The target is a BLUF domain-containing protein from Sphingomonadaceae.

Target sequence: MSNEMISSISYISTARAGLTDADFQAILEEASKRNETLGLTGLLTFNGLNFMQTLEGSKKSVGECIRLIEADRRHDGLVFFDRREIKHREFPDWRMAGIMVGQDRQHGKAQLDEILSAAEIAPETRKHFESFQSFGTPAQ

Starting binder sequence: MSEKAKSFKKLIDAVEEAISKIDDDEPTSLSIKTPEGEMKIKGLTKKQLKRILKFLKDEYEYYLSLE

Modelled complex:
Amino acid sequence: MSNEMISSISYISTARAGLTDADFQAILEEASKRNETLGLTGLLTFNGLNFMQTLEGSKKSVGECIRLIEADRRHDGLVFFDRREIKHREFPDWRMAGIMVGQDRQHGKAQLDEILSAAEIAPETRKHFESFQSFGTPAQ
Amino acid sequence: MSEKAKSFKKLIDAVEEAISKIDDDEPTSLSIKTPEGEMKIKGLTKKQLKRILKFLKDEYEYYLSLE
Repeated sequence: MSNEMISSISYISTARAGLTDADFQAILEEASKRNETLGLTGLLTFNGLNFMQTLEGSKKSVGECIRLIEADRRHDGLVFFDRREIKHREFPDWRMAGIMVGQDRQHGKAQLDEILSAAEIAPETRKHFESFQSFGTPAQ
Repeated sequence: MSEKAKSFKKLIDAVEEAISKIDDDEPTSLSIKTPEGEMKIKGLTKKQLKRILKFLKDEYEYYLSLE
């Protein structure tokens, strides 16, 4: 049966004012535990002002996670901009990778580039994170 | 125009319309759905919407270039 497709969604959102690097780490820890329980994998990025995430797993688990993401008060302005059905996970080793990117975050950029170089990452998914890296930084 | 490009255009048009109606720093609310995605916005400023718009436009231009 080919109905064992993986649901993949991507969104961008606006972080609450004053959200810190420590707050981002707390978000990653929560997401990692949830994803382990729900069988989800993905990549979450943060640039100081915006989040962007790609998340993949069963349709049921993705749907449940979307409800939790929509209720999370640490961000608002959710735009779900890509939804695909895929045969193989793009982030199979990542219950939730989290990367801070933007101005003066060369470690984050290098780490993201390494993750995105994996053979299983679709061009659309790679473009999403490349767009996120390039659209701006919080540095003024 | 592909369905993905159409979805991005619809989101872009909604954000641009909201920006055109906002007085400086006044929050706004938007809700819009497309086949490829949806937008739910509550309490964002014009500056924050312009950041989202920049991202959406970059994605939109990518999908146009594939045609």

All structures here, and every gain, loss or lack of change, come from computation rather than measurement.

## Mutant 1: Lys4Pro and Asp58Asn

In the binder's first helix, Lys4 forms a salt bridge with target Asp82. In its second, Asp58 pairs with target Lys127 and hydrogen-bonds to Ser131.

The mutations are predicted to be tolerated, and the starting design remains the current lead. Asn58 keeps the hydrogen bond, but both salt bridges disappear, suggesting that neither is essential.

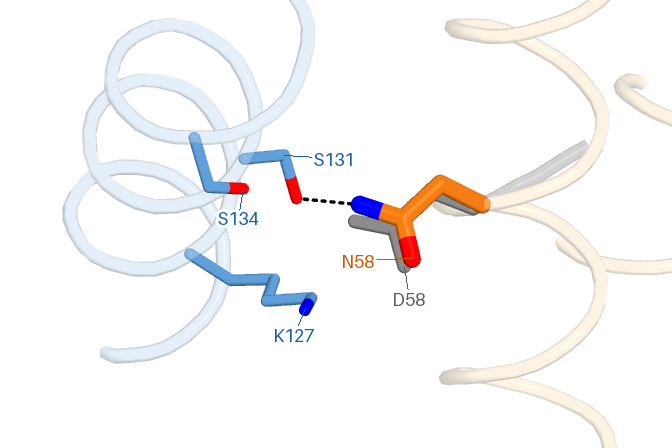
Asp58Asn beside target Lys127 and Ser131, with the old side chain gray, the new one orange and target residues blue. Here and below, any dashes link polar atoms that lie close in one sampled model; the description keeps to bonds found in a majority of the models.

## Mutant 2: Thr28Pro and Lys42Asn

Both positions lie in binder loops. Thr28 has no lasting contact with the target, and Lys42 only brushes target Asp76.

This pair is also predicted to be tolerated, and is set aside. Pro28 stays clear of the target and Asn42 still grazes Asp76, so probably little was at stake.

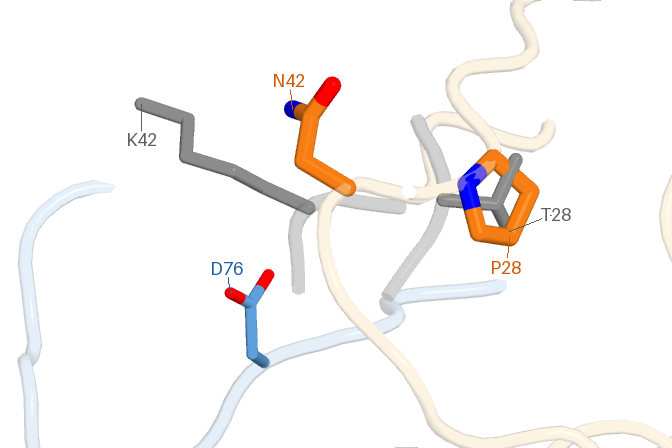
Lys42Asn and Thr28Pro, shown with target Asp76.

## Mutant 3: Lys40Arg and Lys54Ser

Lys40, on the binder's second strand, makes a salt bridge with target Glu70 and a backbone hydrogen bond with Leu78. Binder Lys54, in the second helix, rests against target Phe135.

The predicted effect is neutral, so the lead stands. Arg40 pairs with target Asp76 and hydrogen-bonds to nearby backbone, but approaches the positive Arg73. Ser54 loses Phe135. The gains and losses may cancel.

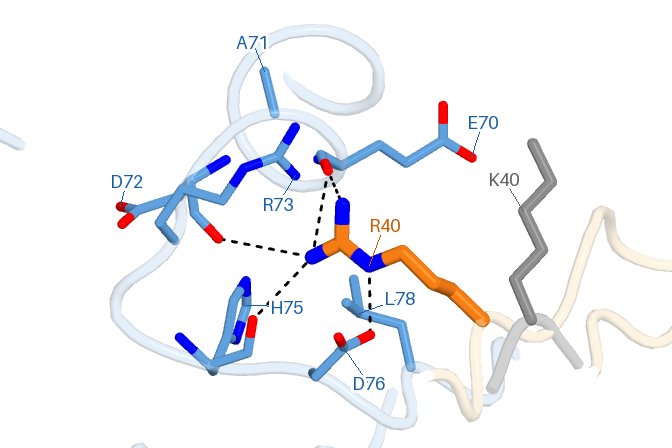
Lys40Arg among target Glu70, Arg73, Asp76 and Leu78.

## Mutant 4: Lys4Arg and Lys40Met

These binder lysines form salt bridges with target Asp82 and Glu70, respectively.

The mutant is predicted to be tolerated and is not kept. Arg4 preserves its bridge and reaches target Glu124. Met40 has no charge but bonds to target Gly77 and Leu78 through its backbone, which suggests that charge is optional at 40.

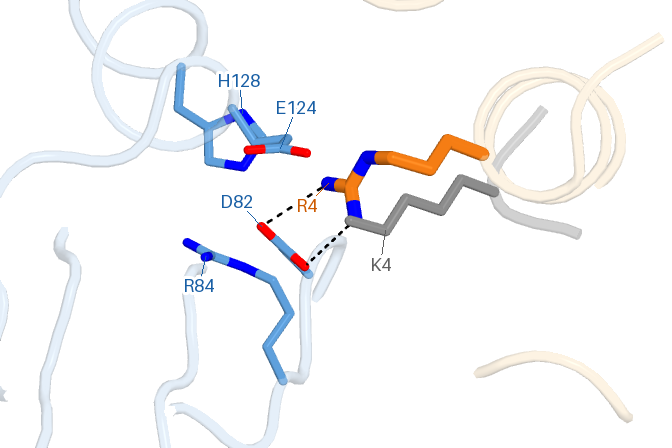
Lys4Arg with target Asp82, Arg84 and Glu124.

## Mutant 5: Met39Leu and Arg51Thr

Met39, on the binder's second strand, lies against target Val79. Binder Arg51, in the second helix, leans on target Leu49 and Phe135 and hydrogen-bonds to Asn50.

Together the mutations are predicted to be damaging, and both are dropped. Leu39 still meets Val79, whereas Thr51 merely skims Asn50. The short, branched threonine is the likelier cause, though it is not tested alone.

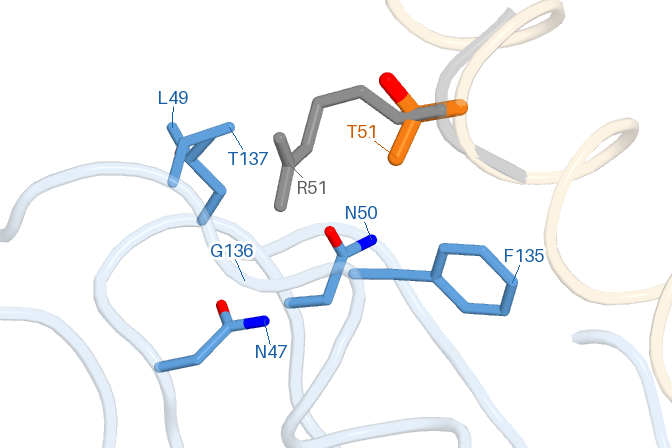
Arg51Thr near target Leu49, Asn50 and Phe135.

## Mutant 6: Arg51Asn and Lys54Leu

Both residues of the binder's second helix touch target Phe135, and Arg51 also engages Leu49 and Asn50.

The prediction is that this combination is tolerated, leaving the lead in place. Asn51 retains the Asn50 hydrogen bond and the Phe135 contact, while Leu54 makes only glancing contact. Position 51 apparently can do without a positive charge.

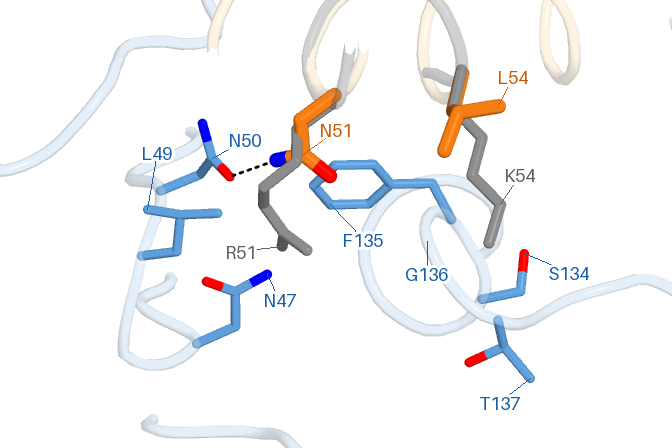
Arg51Asn and Lys54Leu with target Leu49, Asn50 and Phe135.

## Mutant 7: Leu11Val and Tyr62Gly

Leu11, in the binder's first helix, lightly touches target Val79. Binder Tyr62, late in the second helix, lies against target Lys127.

This mutant is predicted to be damaging and is discarded. Val11 remains marginal, and Gly62 hardly reaches Lys127. Glycine removes a broad ring and tends to destabilize helices, either of which could explain the result.

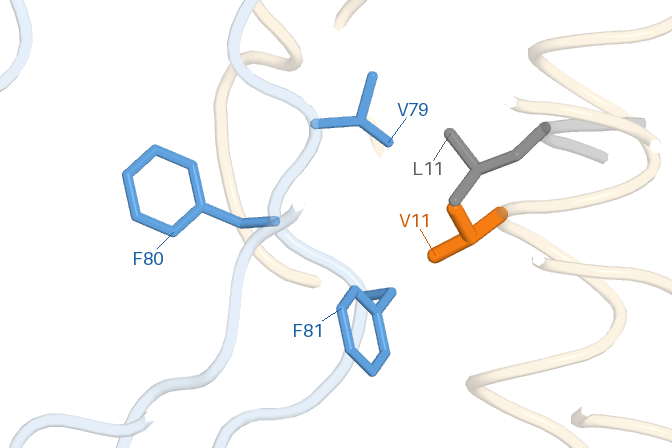
Leu11Val beside target Val79, Phe80 and Phe81.

## Mutant 8: Gly43Asn and Glu59Leu

Gly43, in a binder loop, makes no consistent target contact. Glu59, in the binder's second helix, sits against target His128 and Ser131 and hydrogen-bonds to both.

The pair is predicted to be advantageous and becomes the current lead. Leu59 nestles against target Phe81, Lys127 and His128, Asn43 grazes Asp76, and binder Tyr63 now hydrogen-bonds to His128. Leucine plausibly suits this partly aromatic site better than a charged group that is costly to bury, although Asn43 may contribute.

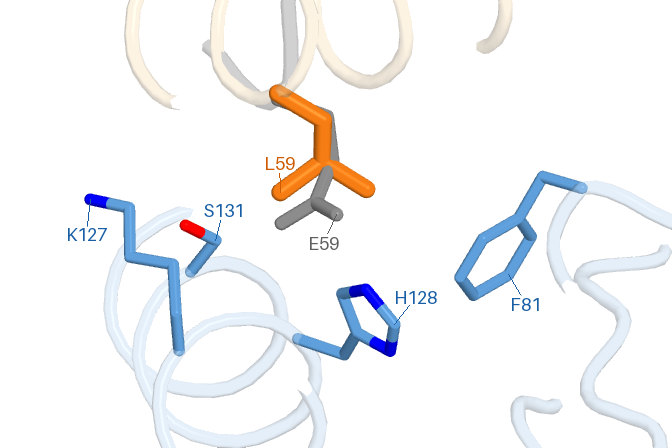
Glu59Leu with target Phe81, Lys127, His128 and Ser131.

## Mutant 9: Lys33Glu and Asp58Glu

Lys33, on the binder's first strand, does not engage the target. Binder Asp58 contacts target Lys127 and Ser131.

These changes are predicted to be tolerated and are not carried forward. Glu33 stays out of contact, and Glu58 simply rests on Ser131. Again, the polar bonds at 58 look dispensable.

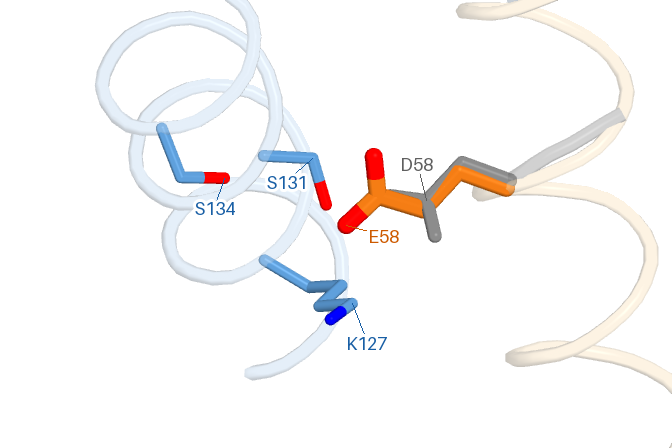
Asp58Glu near target Lys127 and Ser131.

## Mutant 10: Phe8Tyr and Arg51Ile

Phe8, in the binder's first helix, meets target Phe81. Binder Arg51 spans target Leu49, Asn50 and Phe135.

A damaging effect is predicted, so the lead is unchanged. Tyr8 keeps Phe81 and adds a hydrogen bond to its backbone, while Ile51 holds only Phe135. Like threonine, isoleucine branches close to the backbone and may fit poorly, but burying the tyrosine hydroxyl could also carry a cost.

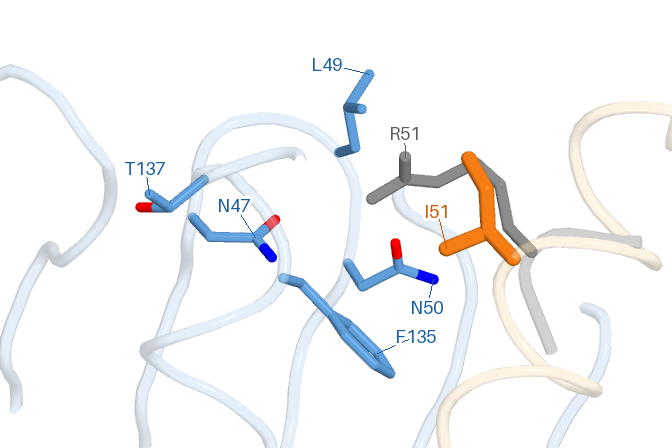
Arg51Ile with target Leu49, Asn50 and Phe135.

## Mutant 11: Asp24Gly and Glu36Phe

Both are binder loop residues. Asp24 has no regular target contact, and Glu36 only skims target Phe81, Asp82 and Arg83.

The mutant is predicted to be advantageous and takes over as the current lead. Phe36 lies across target Phe80, Phe81 and Asp82, and its backbone hydrogen-bonds to Arg83. Binder Leu56 also gains contact with Phe81. Covering this aromatic patch is the likely benefit, though Gly24, still out of contact, could affect its loop's shape.

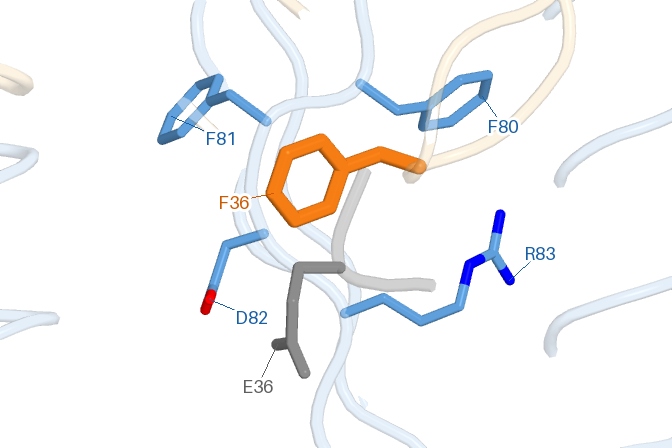
Glu36Phe with target Phe80, Phe81, Asp82 and Arg83, the old binder laid onto the new pose.

## Mutant 12: Phe8Tyr and Tyr62Ser

Binder Phe8 touches target Phe81, and binder Tyr62 now covers target Glu124 and Lys127.

The mutations are predicted to be damaging, and neither is kept. Tyr8 retains Phe81, but Ser62 makes only faint contact with Lys127 and Ser131. This echoes Tyr62Gly and suggests that 62 needs bulk. However, Phe8Tyr also appears in an earlier setback, so the cause remains uncertain.

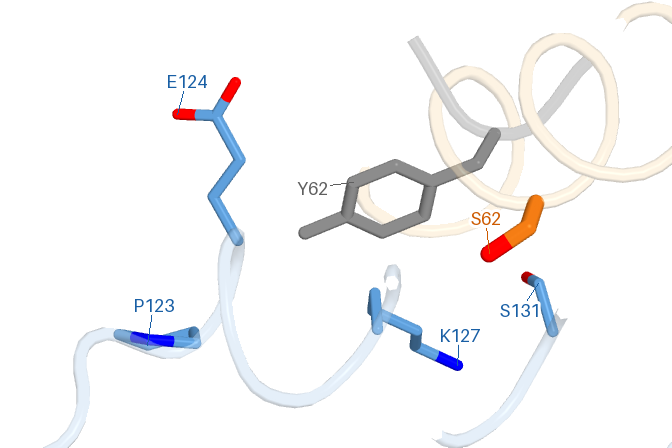
Tyr62Ser near target Glu124, Lys127 and Ser131.

## Mutant 13: Phe36Glu and Lys42Val

Binder Phe36 covers target Phe80 through Asp82. In this lead, binder Lys42 lies against target Asp76 and hydrogen-bonds to it and to the Glu70 backbone.

This pair is predicted to be damaging, and the lead holds. Glu36 touches Phe80 and forms a salt bridge with target Arg83, but gives up Phe81. Val42 loses the hydrogen bonds. The new salt bridge seems unable to offset these combined losses.

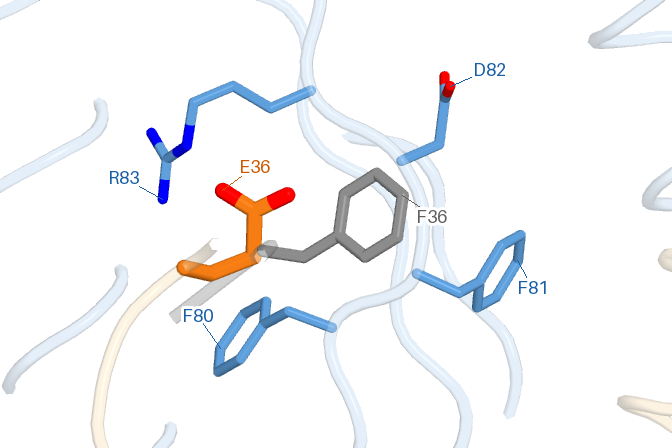
Phe36Glu beside target Phe80, Phe81, Asp82 and Arg83.

## Mutant 14: Phe36Arg and Arg51Ala

The binder's Phe36 sits over target Phe80 and Phe81, while its Arg51 reaches target Leu49, Asn50 and Phe135.

The mutant is predicted to be severely damaging and is rejected. Arg36 leaves the aromatic patch and lies against target Arg83, bringing positive charges together. Ala51 keeps only Phe135, and binder Lys42 and Asn43 lose their hydrogen bonds to target Asp76. Weakening several sites at once probably explains the large drop.

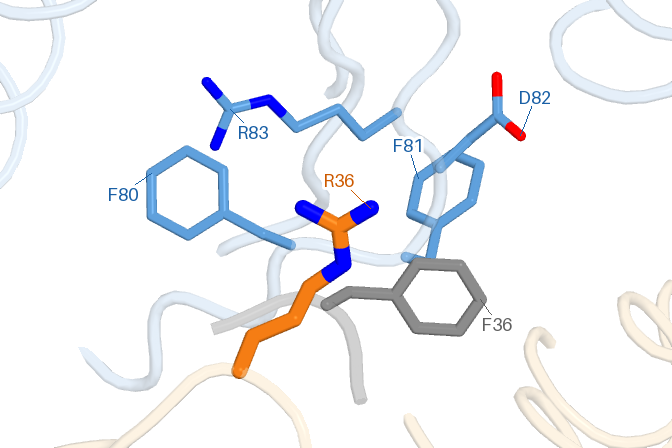
Phe36Arg with target Phe80, Phe81, Asp82 and Arg83.

## Mutant 15: Arg51Trp and Leu56Val

In the binder's second helix, Arg51 contacts target Leu49, Asn50 and Phe135, and Leu56 meets target Phe81.

Both changes together are predicted to be tolerated, without displacing the lead. Trp51 reproduces the arginine's contacts, including the Asn50 hydrogen bond, presumably because it also combines a flat surface with a donor. Val56 loses Phe81 and just brushes target Val79.

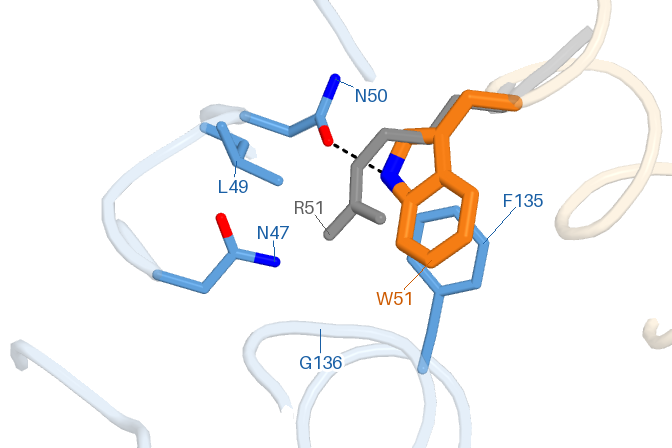
Arg51Trp among target Leu49, Asn50 and Phe135.

## Mutant 16: Lys33Glu and Asp58Glu

This pair returns on the newer lead, where binder Lys33 remains out of contact and Asp58 hydrogen-bonds to target Ser131.

Once more the predicted effect is neutral, and the pair is left behind. Glu33 touches nothing on the target, and Glu58 trades the hydrogen bond for simple contact with Ser131, apparently at little cost.

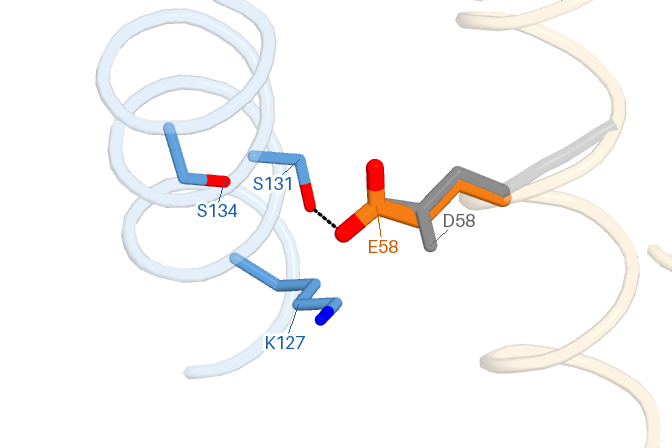
Asp58Glu with target Lys127, Ser131 and Ser134.

## Mutant 17: Arg51Lys and Tyr63Lys

Binder Arg51 engages target Leu49, Asn50 and Phe135. Tyr63, near the end of the binder's second helix, rests on target Glu124 and hydrogen-bonds to His128.

The mutant is predicted to be tolerated, and the lead stays. Lys63 forms a salt bridge with Glu124, which may compensate for the lost contacts. Lys51 keeps only Phe135, so the Asn50 hydrogen bond cannot fully explain which residues suit 51.

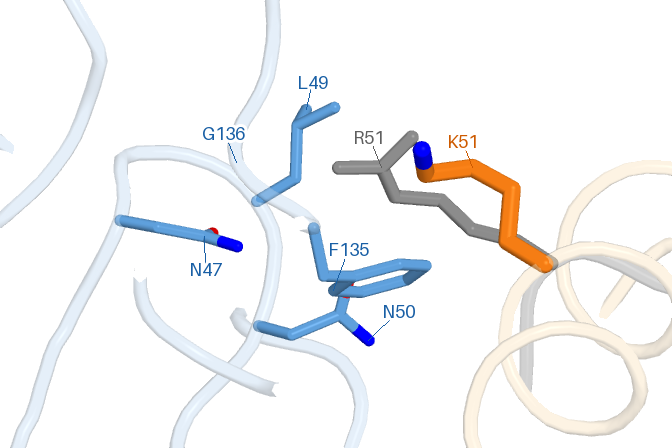
Arg51Lys near target Leu49, Asn50 and Phe135.

## The resulting design

The best design overall is mutant 11, carrying Asp24Gly, Glu36Phe, Gly43Asn and Glu59Leu. It is predicted to be far better than the start, and its interface is modelled with confidence.

Final binder sequence: MSEKAKSFKKLIDAVEEAISKIDGDEPTSLSIKTPFGEMKIKNLTKKQLKRILKFLKDLYEYYLSLE

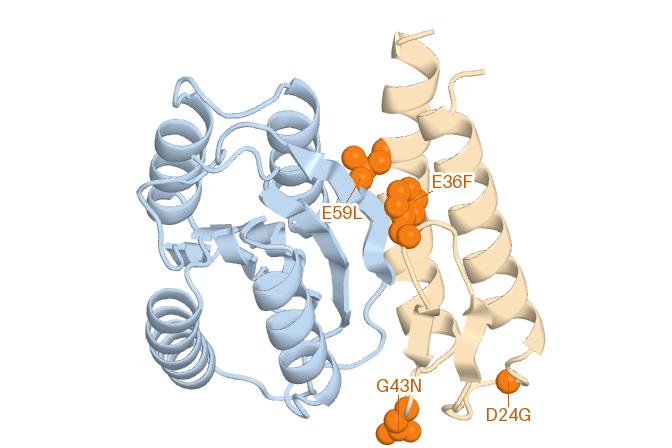
The whole final complex, with the target pale blue, the binder pale orange and the side chains that differ from the start as orange spheres.

## What this target wants

The predictions favor hydrophobic coverage of target Val79, Phe80 and Phe81. Binder Phe8, Leu11, Phe36, Met39, Ile52, Leu56 and Leu59 supply it, and both advantageous mutants add to it, with an aromatic ring at 36 or a leucine at 59. Binder Phe55, never mutated, appears central, touching target Ile12, Met52, Phe81, Ser131, Phe132 and Phe135.

Around this core, the predictions favor a large residue such as tyrosine at binder position 62, against target Glu124 and Lys127. At 51, beside target Asn50 and Phe135, they accept arginine, tryptophan, asparagine or lysine, all with side-chain nitrogens that can donate hydrogen bonds. Binder Lys42 and Asn43 add polar contacts at target Asp76, whereas the salt bridges at binder positions 4, 40 and 58 appear optional.

The predictions argue against charged residues at 36, especially arginine, against glycine or serine at 62, against threonine, isoleucine or alanine at 51, and possibly against tyrosine at 8. Each warning comes from paired mutations, so no single substitution is established as the cause.